# Editing a minibinder against an Ig-like domain-containing protein

The target is an Ig-like domain-containing protein from Euteleostomi.

Target sequence: MAPSLRPLARLRPPGMLLRALLPLLLFSSLPGVWCFSELFFMKEPQDVTVTRKDPVILDCQAHGEVPIKVTWLKNGAKVTENKRIQVLSNGSLYISEVEGRRGEQSHEGFYQCLAMNKYGAILSQKAHLTLSRVR

Starting binder sequence: EYQIFKVYDKRTGKEYTIKAKKNSDGSGYSFPKDEEDNEFQIIYLDDRLFVFIQSKNHFPKRYSGDFEVVKQ

This is the structural model for those sequences.
């Protein structure tokens, strides 16, 4: 039972129903806490076409209970930061010089951001980064 | 190839059986939308499984907070 997916202001509201009423009463008396702590994206990455060697920013701005950790995925795999690829402080992904070489050096692909806090995680839509053929 | 997952929606008590294709790079599993227009994505990240669902009626965003993978 490792992943708990819904942002809950309290630890285990459904599981507590069978054993004690006190956690359920607290849960029932604070329904607004769930709405205020719920993770959601204010901005999601969008499809983008970029000229080779140009920089790009893929937007990701999540709102919810802090701290919020943003992880980027390329084609479902975690993006590794390096000198060209950085996750910005606001959660967006910055690629300073976009490359289109075959193999591991190509930056083209489908990107998603995953935003997570202590209550759960959300996953953005897929954004297709493609290279323009214009020199 | 494919793996069967049972996922439990803690909010409604509904259980889903999903058939997912393992991603070739080992990053997790993916599948098309089901008949109820639910889109599931299963991500294996940092030794954790995340289950995301999106649909018009219940899950307008891909959210993993309400689902658990039932032990196999």
């Amino acid at each position: 039972m490792a992943p708990s997916l819904r942002p809950l202001a309290r630890l285990r509201p459904p599981g507590m129903l069978l054993r004690a009423l006190l956690p359920l009463l607290l849960f029932s008396s604070l329904p607004g806490v769930w709405c205020f702590s719920e993770l959601f994206f204010m901005k999601e990455p969008q499809d983008v076409t970029v000229t080779r060697k140009d920089p790009v920013i893929l937007d990701c701005q999540a709102h919810g209970e802090v701290p919020i950790k943003v992880t980027w995925l390329k084609n479902g795999a975690k993006v590794t930061e390096n000198k060209r690829i950085q996750v910005l402080s606001n959660g967006s992904l910055y690629i300073s010089e976009v490359e289109g070489r075959r193999g591991e050096q190509s930056h083209e692909g489908f990107y998603q951001c995953l935003a997570m806090n202590k209550y759960g995680a959300i996953l953005s839509q897929k954004a297709h980064l493609t290279l323009s053929r214009v020199r | 190839e494919y793996q069967i997952f049972k996922v439990y929606d803690k909010r409604t008590g509904k259980e889903y059986t999903i058939k997912a294709k393992k991603n070739s790079d080992g990053s997790g599993y993916s599948f098309p939308k089901d008949e109820e227009d639910n889109e599931f994505q299963i991500i294996y990240l940092d030794d954790r499984l995340f289950v995301f669902i999106q649909s018009k009626n219940h899950f307008p965003k891909r959210y993993s907070g309400d689902f658990e993978v039932v032990k196999q």

All structures and binding outcomes described here come from computation, and none has been measured.

## Step 1: L45V + D46I + D66R

The calculation strongly disfavors L45V + D46I + D66R. In the parent sequence, binder Leu45 on the third strand rests against target Thr71 and Lys78, and Asp46 in the adjoining loop forms a salt bridge with that lysine. Binder Asp66 has no steady partner. Valine shortens the first side chain and isoleucine removes the charge of the second, which plausibly undermines this patch. The variant cannot be placed reliably on the target, however, and no single edit can be blamed.

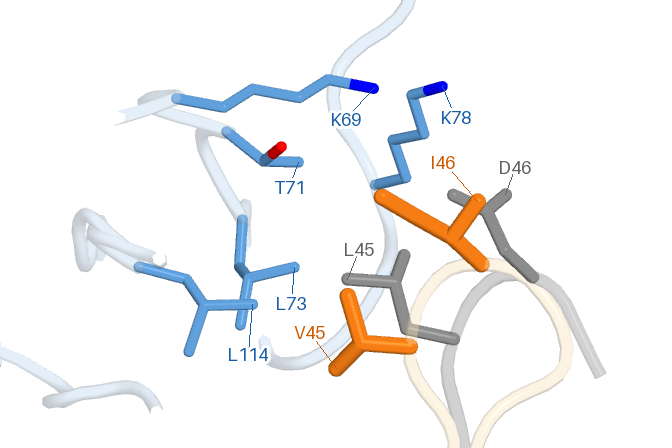
L45V and D46I beside target Lys69, Thr71 and Lys78, with old side chains in gray, new ones in orange and target residues in blue. Here and below, any dashes link polar atoms that lie close in one sampled model; the description keeps to bonds found in a majority of the models.

## Step 2: R62L + Y63M + D66R

R62L + Y63M + D66R is predicted to be deleterious. On the binder's fifth strand, Arg62 makes a backbone hydrogen bond with target Leu123 and lies against Leu123 and Gln125, while binder Tyr63 meets target Ile122. Leucine could in principle keep the backbone bond, so the trouble may lie in side-chain packing or in the charge reversal at binder position 66. Without a dependable pose, these cannot be told apart.

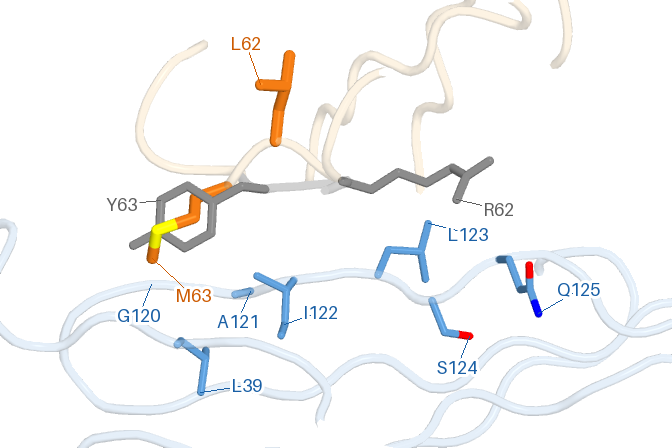
R62L and Y63M alongside the target segment from Gly120 to Gln125.

## Step 3: R11N + F52L + Y63W

R11N + F52L + Y63W is heavily disfavored by the calculation. Binder Phe52, on the fourth strand, covers a hydrophobic patch formed by target Leu114, Ala121, Ile122 and Leu123. Leucine offers less surface there, and tryptophan at binder position 63 may crowd target Ile122. Binder Arg11 is a loop residue with no regular contact. No convincing complex emerges, so both explanations remain inferences.

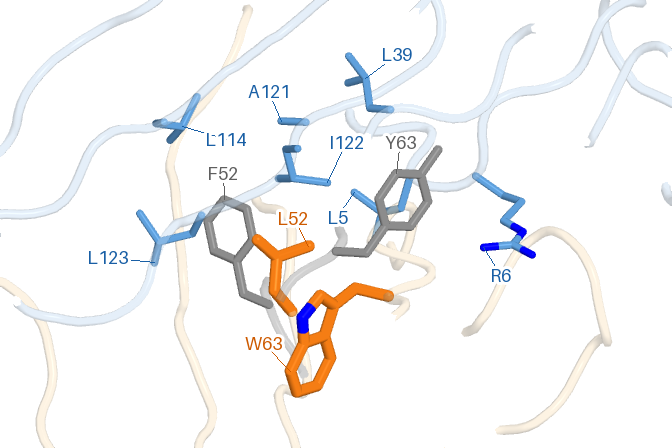
Y63W and F52L laid onto the parent's pose, near target Leu114, Ala121, Ile122 and Leu123.

## Step 4: I43M + F52Y + F67D

The prediction for I43M + F52Y + F67D is strongly deleterious. Binder Ile43, on the third strand, normally sits against target Leu73, and methionine is a more flexible replacement. F52Y brings a hydroxyl to the hydrophobic patch, where it may lack a partner. Binder Phe67 makes no lasting target contact, so a charge there might act through the binder's own fold. The variant's placement is too uncertain to separate these effects.

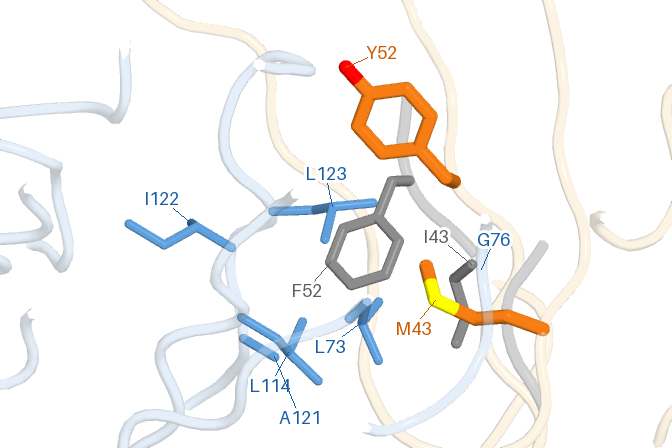
F52Y and I43M with target Leu73, Leu114, Ala121, Ile122 and Leu123.

## Step 5: D25N + I43V + G65N

D25N + I43V + G65N is predicted to be neutral, and the parent sequence stays. The pose shifts, but binder Val43 still reaches target Leu73, suggesting that a smaller branched side chain can serve. In the binder's loops, Asp25 grazes target Asn75 and Ala77 whereas Asn25 brushes only Ala77, and Asn65 gains a hydrogen bond to the backbone of target Tyr119. In this combination, the new bond brings no net advantage.

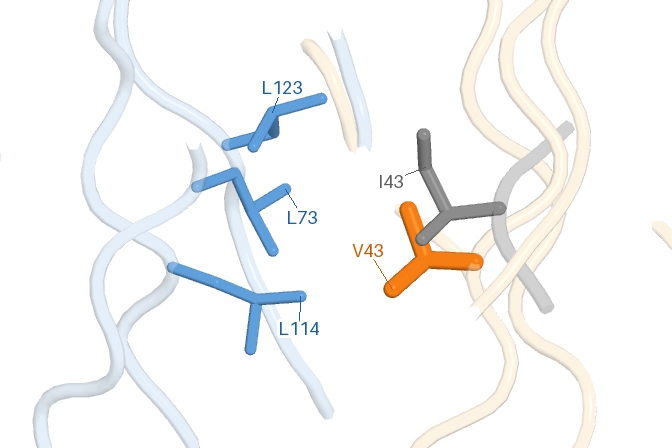
I43V beside target Leu73, Leu114 and Leu123.

## Step 6: F52I

On its own, F52I is disfavored by the calculation. Binder Phe52 spans target Leu114 and Ala121 through Leu123, but with isoleucine no reliable binding geometry is found. Since nothing else changes, hydrophobic character alone appears insufficient here. The broad, flat ring probably covers the patch in a way that a compact, branched side chain cannot.

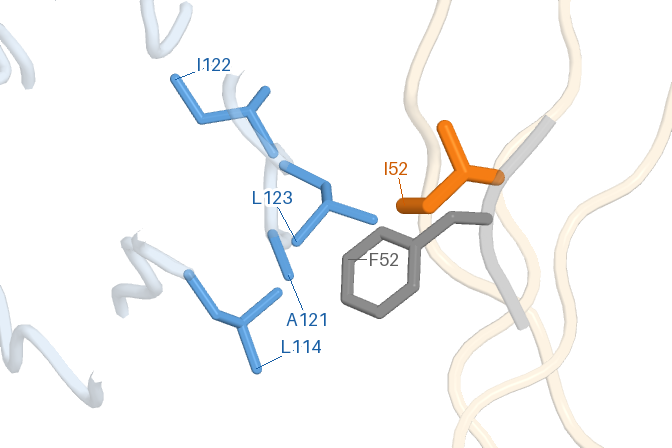
F52I facing target Leu114, Ala121, Ile122 and Leu123.

## Step 7: K10N

K10N comes out neutral in the prediction and is not retained. Neither lysine nor asparagine in this binder loop holds a steady contact with the target. Although the pose shifts, the positive charge seems dispensable.

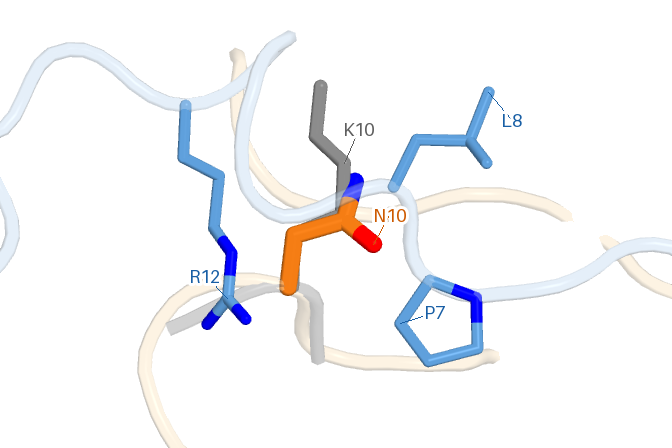
K10N with the old binder laid onto the new pose, near target Pro7, Leu8 and Arg12.

## Step 8: L45E

The calculation neither favors nor disfavors L45E. Where binder Leu45 leans on target Thr71 and Lys78, glutamate forms salt bridges with target Lys69 and Lys78 and touches Leu114 and Met116. In the shifted pose, binder Glu39 pairs with target Lys126, binder Ile43 reaches target Leu114, and binder Arg48 hydrogen bonds to the backbone of target Asn117.

Against this, binder Asp46 loses its bridge to target Lys78, and binder Arg62 loses its backbone bond to target Leu123. Gains and losses appear to cancel, and the parent sequence keeps leucine.

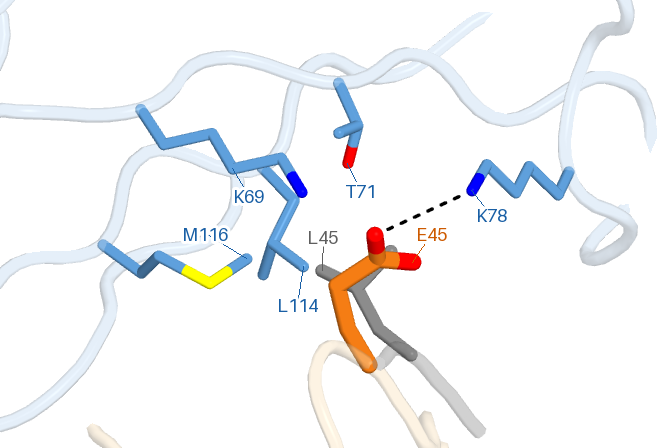
L45E with the old binder laid onto the new pose, among target Lys69, Thr71, Lys78, Leu114 and Met116.

## Step 9: R62Y

R62Y is predicted to be beneficial and enters the parent sequence. The pose shifts, with binder Tyr62 preserving both the backbone hydrogen bond and the packing against target Leu123, while giving up arginine's contact with target Gln125. The contacts alone therefore do not explain the gain. Tyrosine suits a β-strand, and its ring may be a better neighbor for leucine than a flexible, charged side chain is.

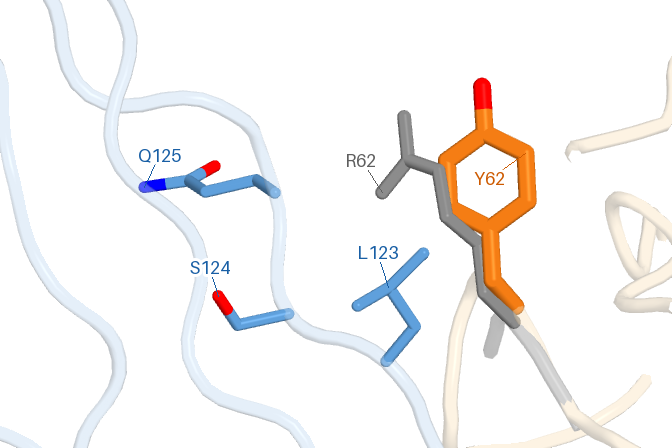
R62Y next to target Leu123, Ser124 and Gln125.

## Step 10: L45F + F52Y + H58Y

Against the new parent sequence, L45F + F52Y + H58Y is predicted to be highly deleterious. Phenylalanine may be too bulky where binder Leu45 meets target Thr71 and Lys78, and binder His58 is a loop residue without a steady partner. As in step 4, a variant carrying F52Y has no trustworthy pose. That fits a hydroxyl being unwelcome on the hydrophobic patch, although neither step isolates it.

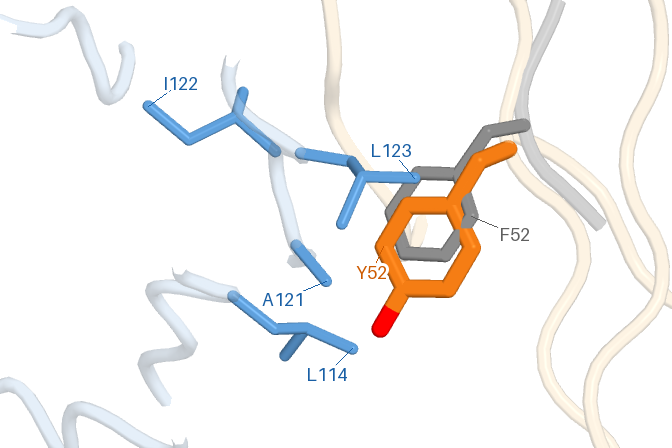
F52Y laid onto the parent's pose, with target Leu114, Ala121, Ile122 and Leu123.

## Step 11: S27N + Q41T + D46L

The calculation sharply disfavors S27N + Q41T + D46L. In the parent, binder Ser27 touches target Ala77 from a loop, and binder Gln41 on the third strand hydrogen bonds to target Gln112 and lies against Leu123. Binder Asp46 now bridges both target Lys69 and Lys78. Threonine may be too short to replace glutamine, and leucine cannot form salt bridges. Either loss could matter, but the variant settles into no clear pose.

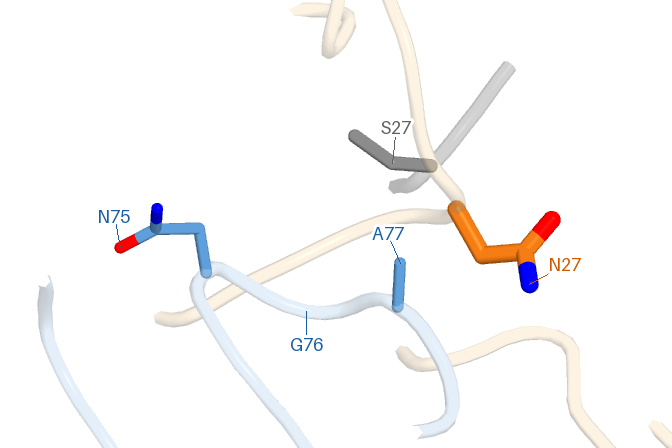
S27N near target Asn75, Gly76 and Ala77.

## Step 12: V7I + E15I + I18V

V7I + E15I + I18V is predicted to be deleterious. These positions on the binder's first two strands make no persistent target contact before or after, and binder Tyr63 even gains packing against target Ile122. The interface does not account for the result, which may reflect a change within the binder's own sheet.

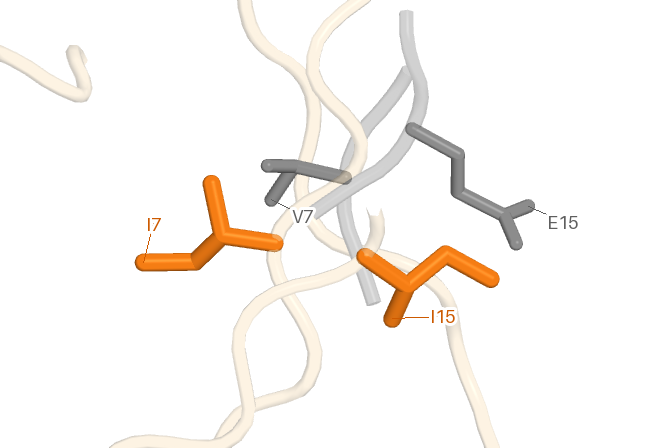
V7I and E15I, with no target residue close enough to be drawn.

## Step 13: D46L + R48D + Y63S

A strongly deleterious effect is predicted for D46L + R48D + Y63S. Binder Arg48 only skims target Met116, and binder Tyr63 only skims target Ala121 and Ile122, whereas binder Asp46 pairs with target Lys69 and Lys78. The variant cannot be positioned with confidence. Losing the aspartate is a reasonable suspect, given steps 1 and 11, but other edits accompany it each time.

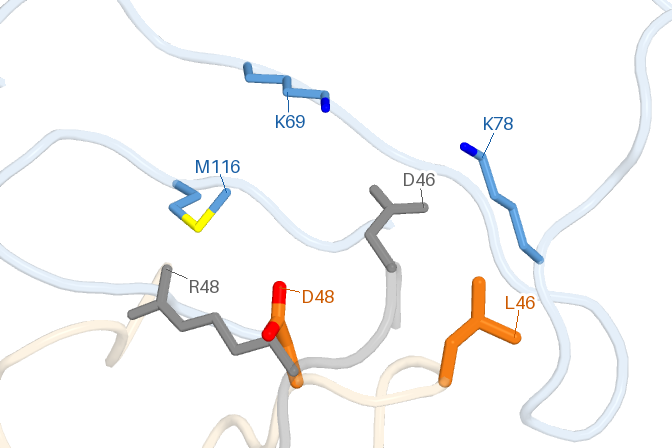
D46L and R48D laid onto the parent's pose, with target Lys69, Lys78 and Met116.

## Step 14: S24E + R48I + S64Q

S24E + R48I + S64Q is strongly favored by the calculation, and all three edits join the parent sequence. On the binder's fifth strand, Ser64 already touches target Ala121 and pairs with it backbone to backbone. Glutamine keeps both interactions and adds a side-chain hydrogen bond to the backbone of that alanine, plausibly securing the strand pairing.

Binder position 24 stays out of contact, and Ile48 gives up arginine's glancing touch on target Met116. Elsewhere, binder Lys61 gains contact with target Gln125, while binder Ile43 loses contact with target Leu123. S64Q offers the most visible explanation, but the credit belongs to the set.

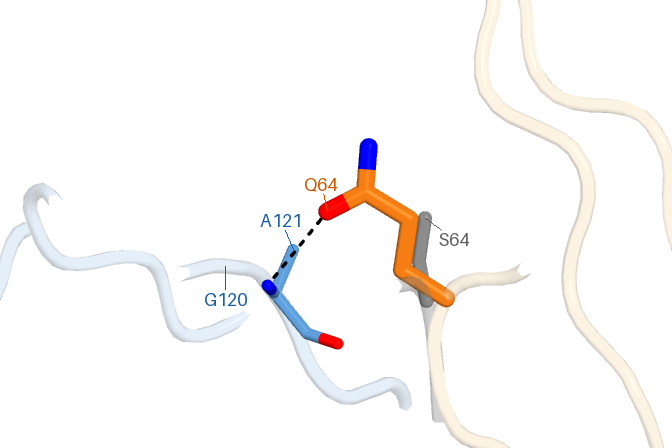
S64Q beside target Gly120 and Ala121.

## Step 15: E1M + Q54S + P60N

The calculation heavily disfavors E1M + Q54S + P60N. Binder Pro60, in the loop before the fifth strand, nestles against target Phe41 and Ile122. Asparagine exchanges these for target Phe40 and probably loosens the loop, while binder Ile43 regains target Leu123. Binder positions 1 and 54 have no steady contact in either design, though that does not clear them of responsibility.

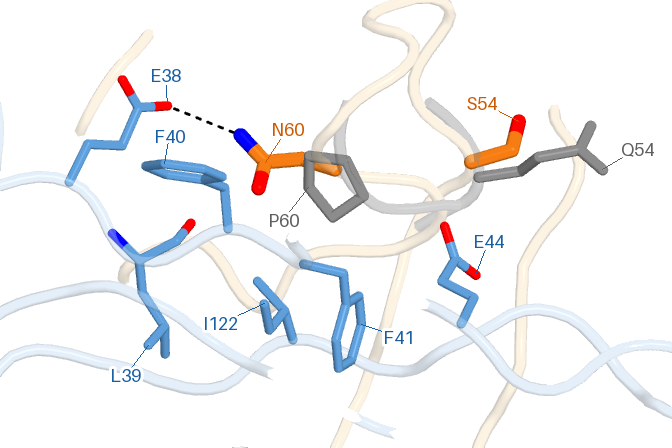
P60N and Q54S with target Phe40, Phe41 and Ile122.

## Step 16: Q54S

Q54S alone is predicted to be strongly deleterious, so the parent sequence stands. Neither glutamine nor serine at this position on the binder's fourth strand holds a target contact, leaving the loss unexplained by the interface. Gln54 may support the binder's fold or the neighboring loop. Because this edit suffices for a large loss, the outcome of step 15 cannot be pinned on P60N.

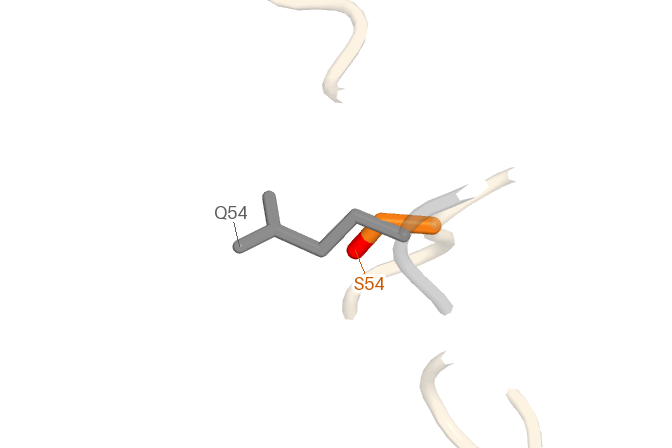
Q54S, with no target residue near enough to be shown.

## The final design and what this target wants

The best design is that of step 14. It carries S24E + R48I + R62Y + S64Q, has a confidently predicted interface, and is strongly favored over the start.

Final binder sequence: EYQIFKVYDKRTGKEYTIKAKKNEDGSGYSFPKDEEDNEFQIIYLDDILFVFIQSKNHFPKYYQGDFEVVKQ

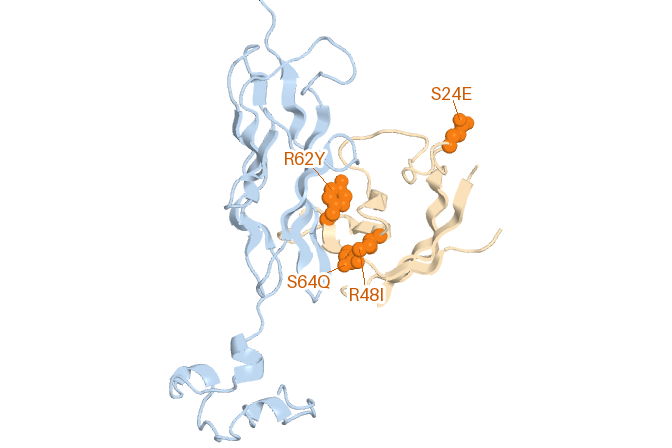
The whole final complex, with the target in pale blue, the binder in pale orange and side chains that differ from the start as orange spheres.

The predictions favor a binder strand that pairs with target Ala121 and Leu123 through its backbone. Tyrosine is preferred to arginine at binder position 62, and glutamine at 64, with its extra hydrogen bond, belongs to the best combination. Alongside, binder Phe52 covers target Leu114 and Ala121 through Leu123, and binder Phe50 covers target Met116 and Ala121. The binder loop from Phe59 to Lys61 extends the interface to target Phe40, Phe41, Ile122, Ser124 and Gln125.

Across the sheet, the favored designs keep binder Gln41 bonded to target Gln112, a branched hydrophobic residue at binder position 43 against target Leu73, and binder Asp46 paired with target Lys78. Binder position 45 accepts leucine or glutamate.

The predictions argue against replacing binder Phe52 and, less directly, against making Asp46 hydrophobic. They also disfavor shortening binder Gln54 to serine, so a residue that makes no target contact is not necessarily free to change.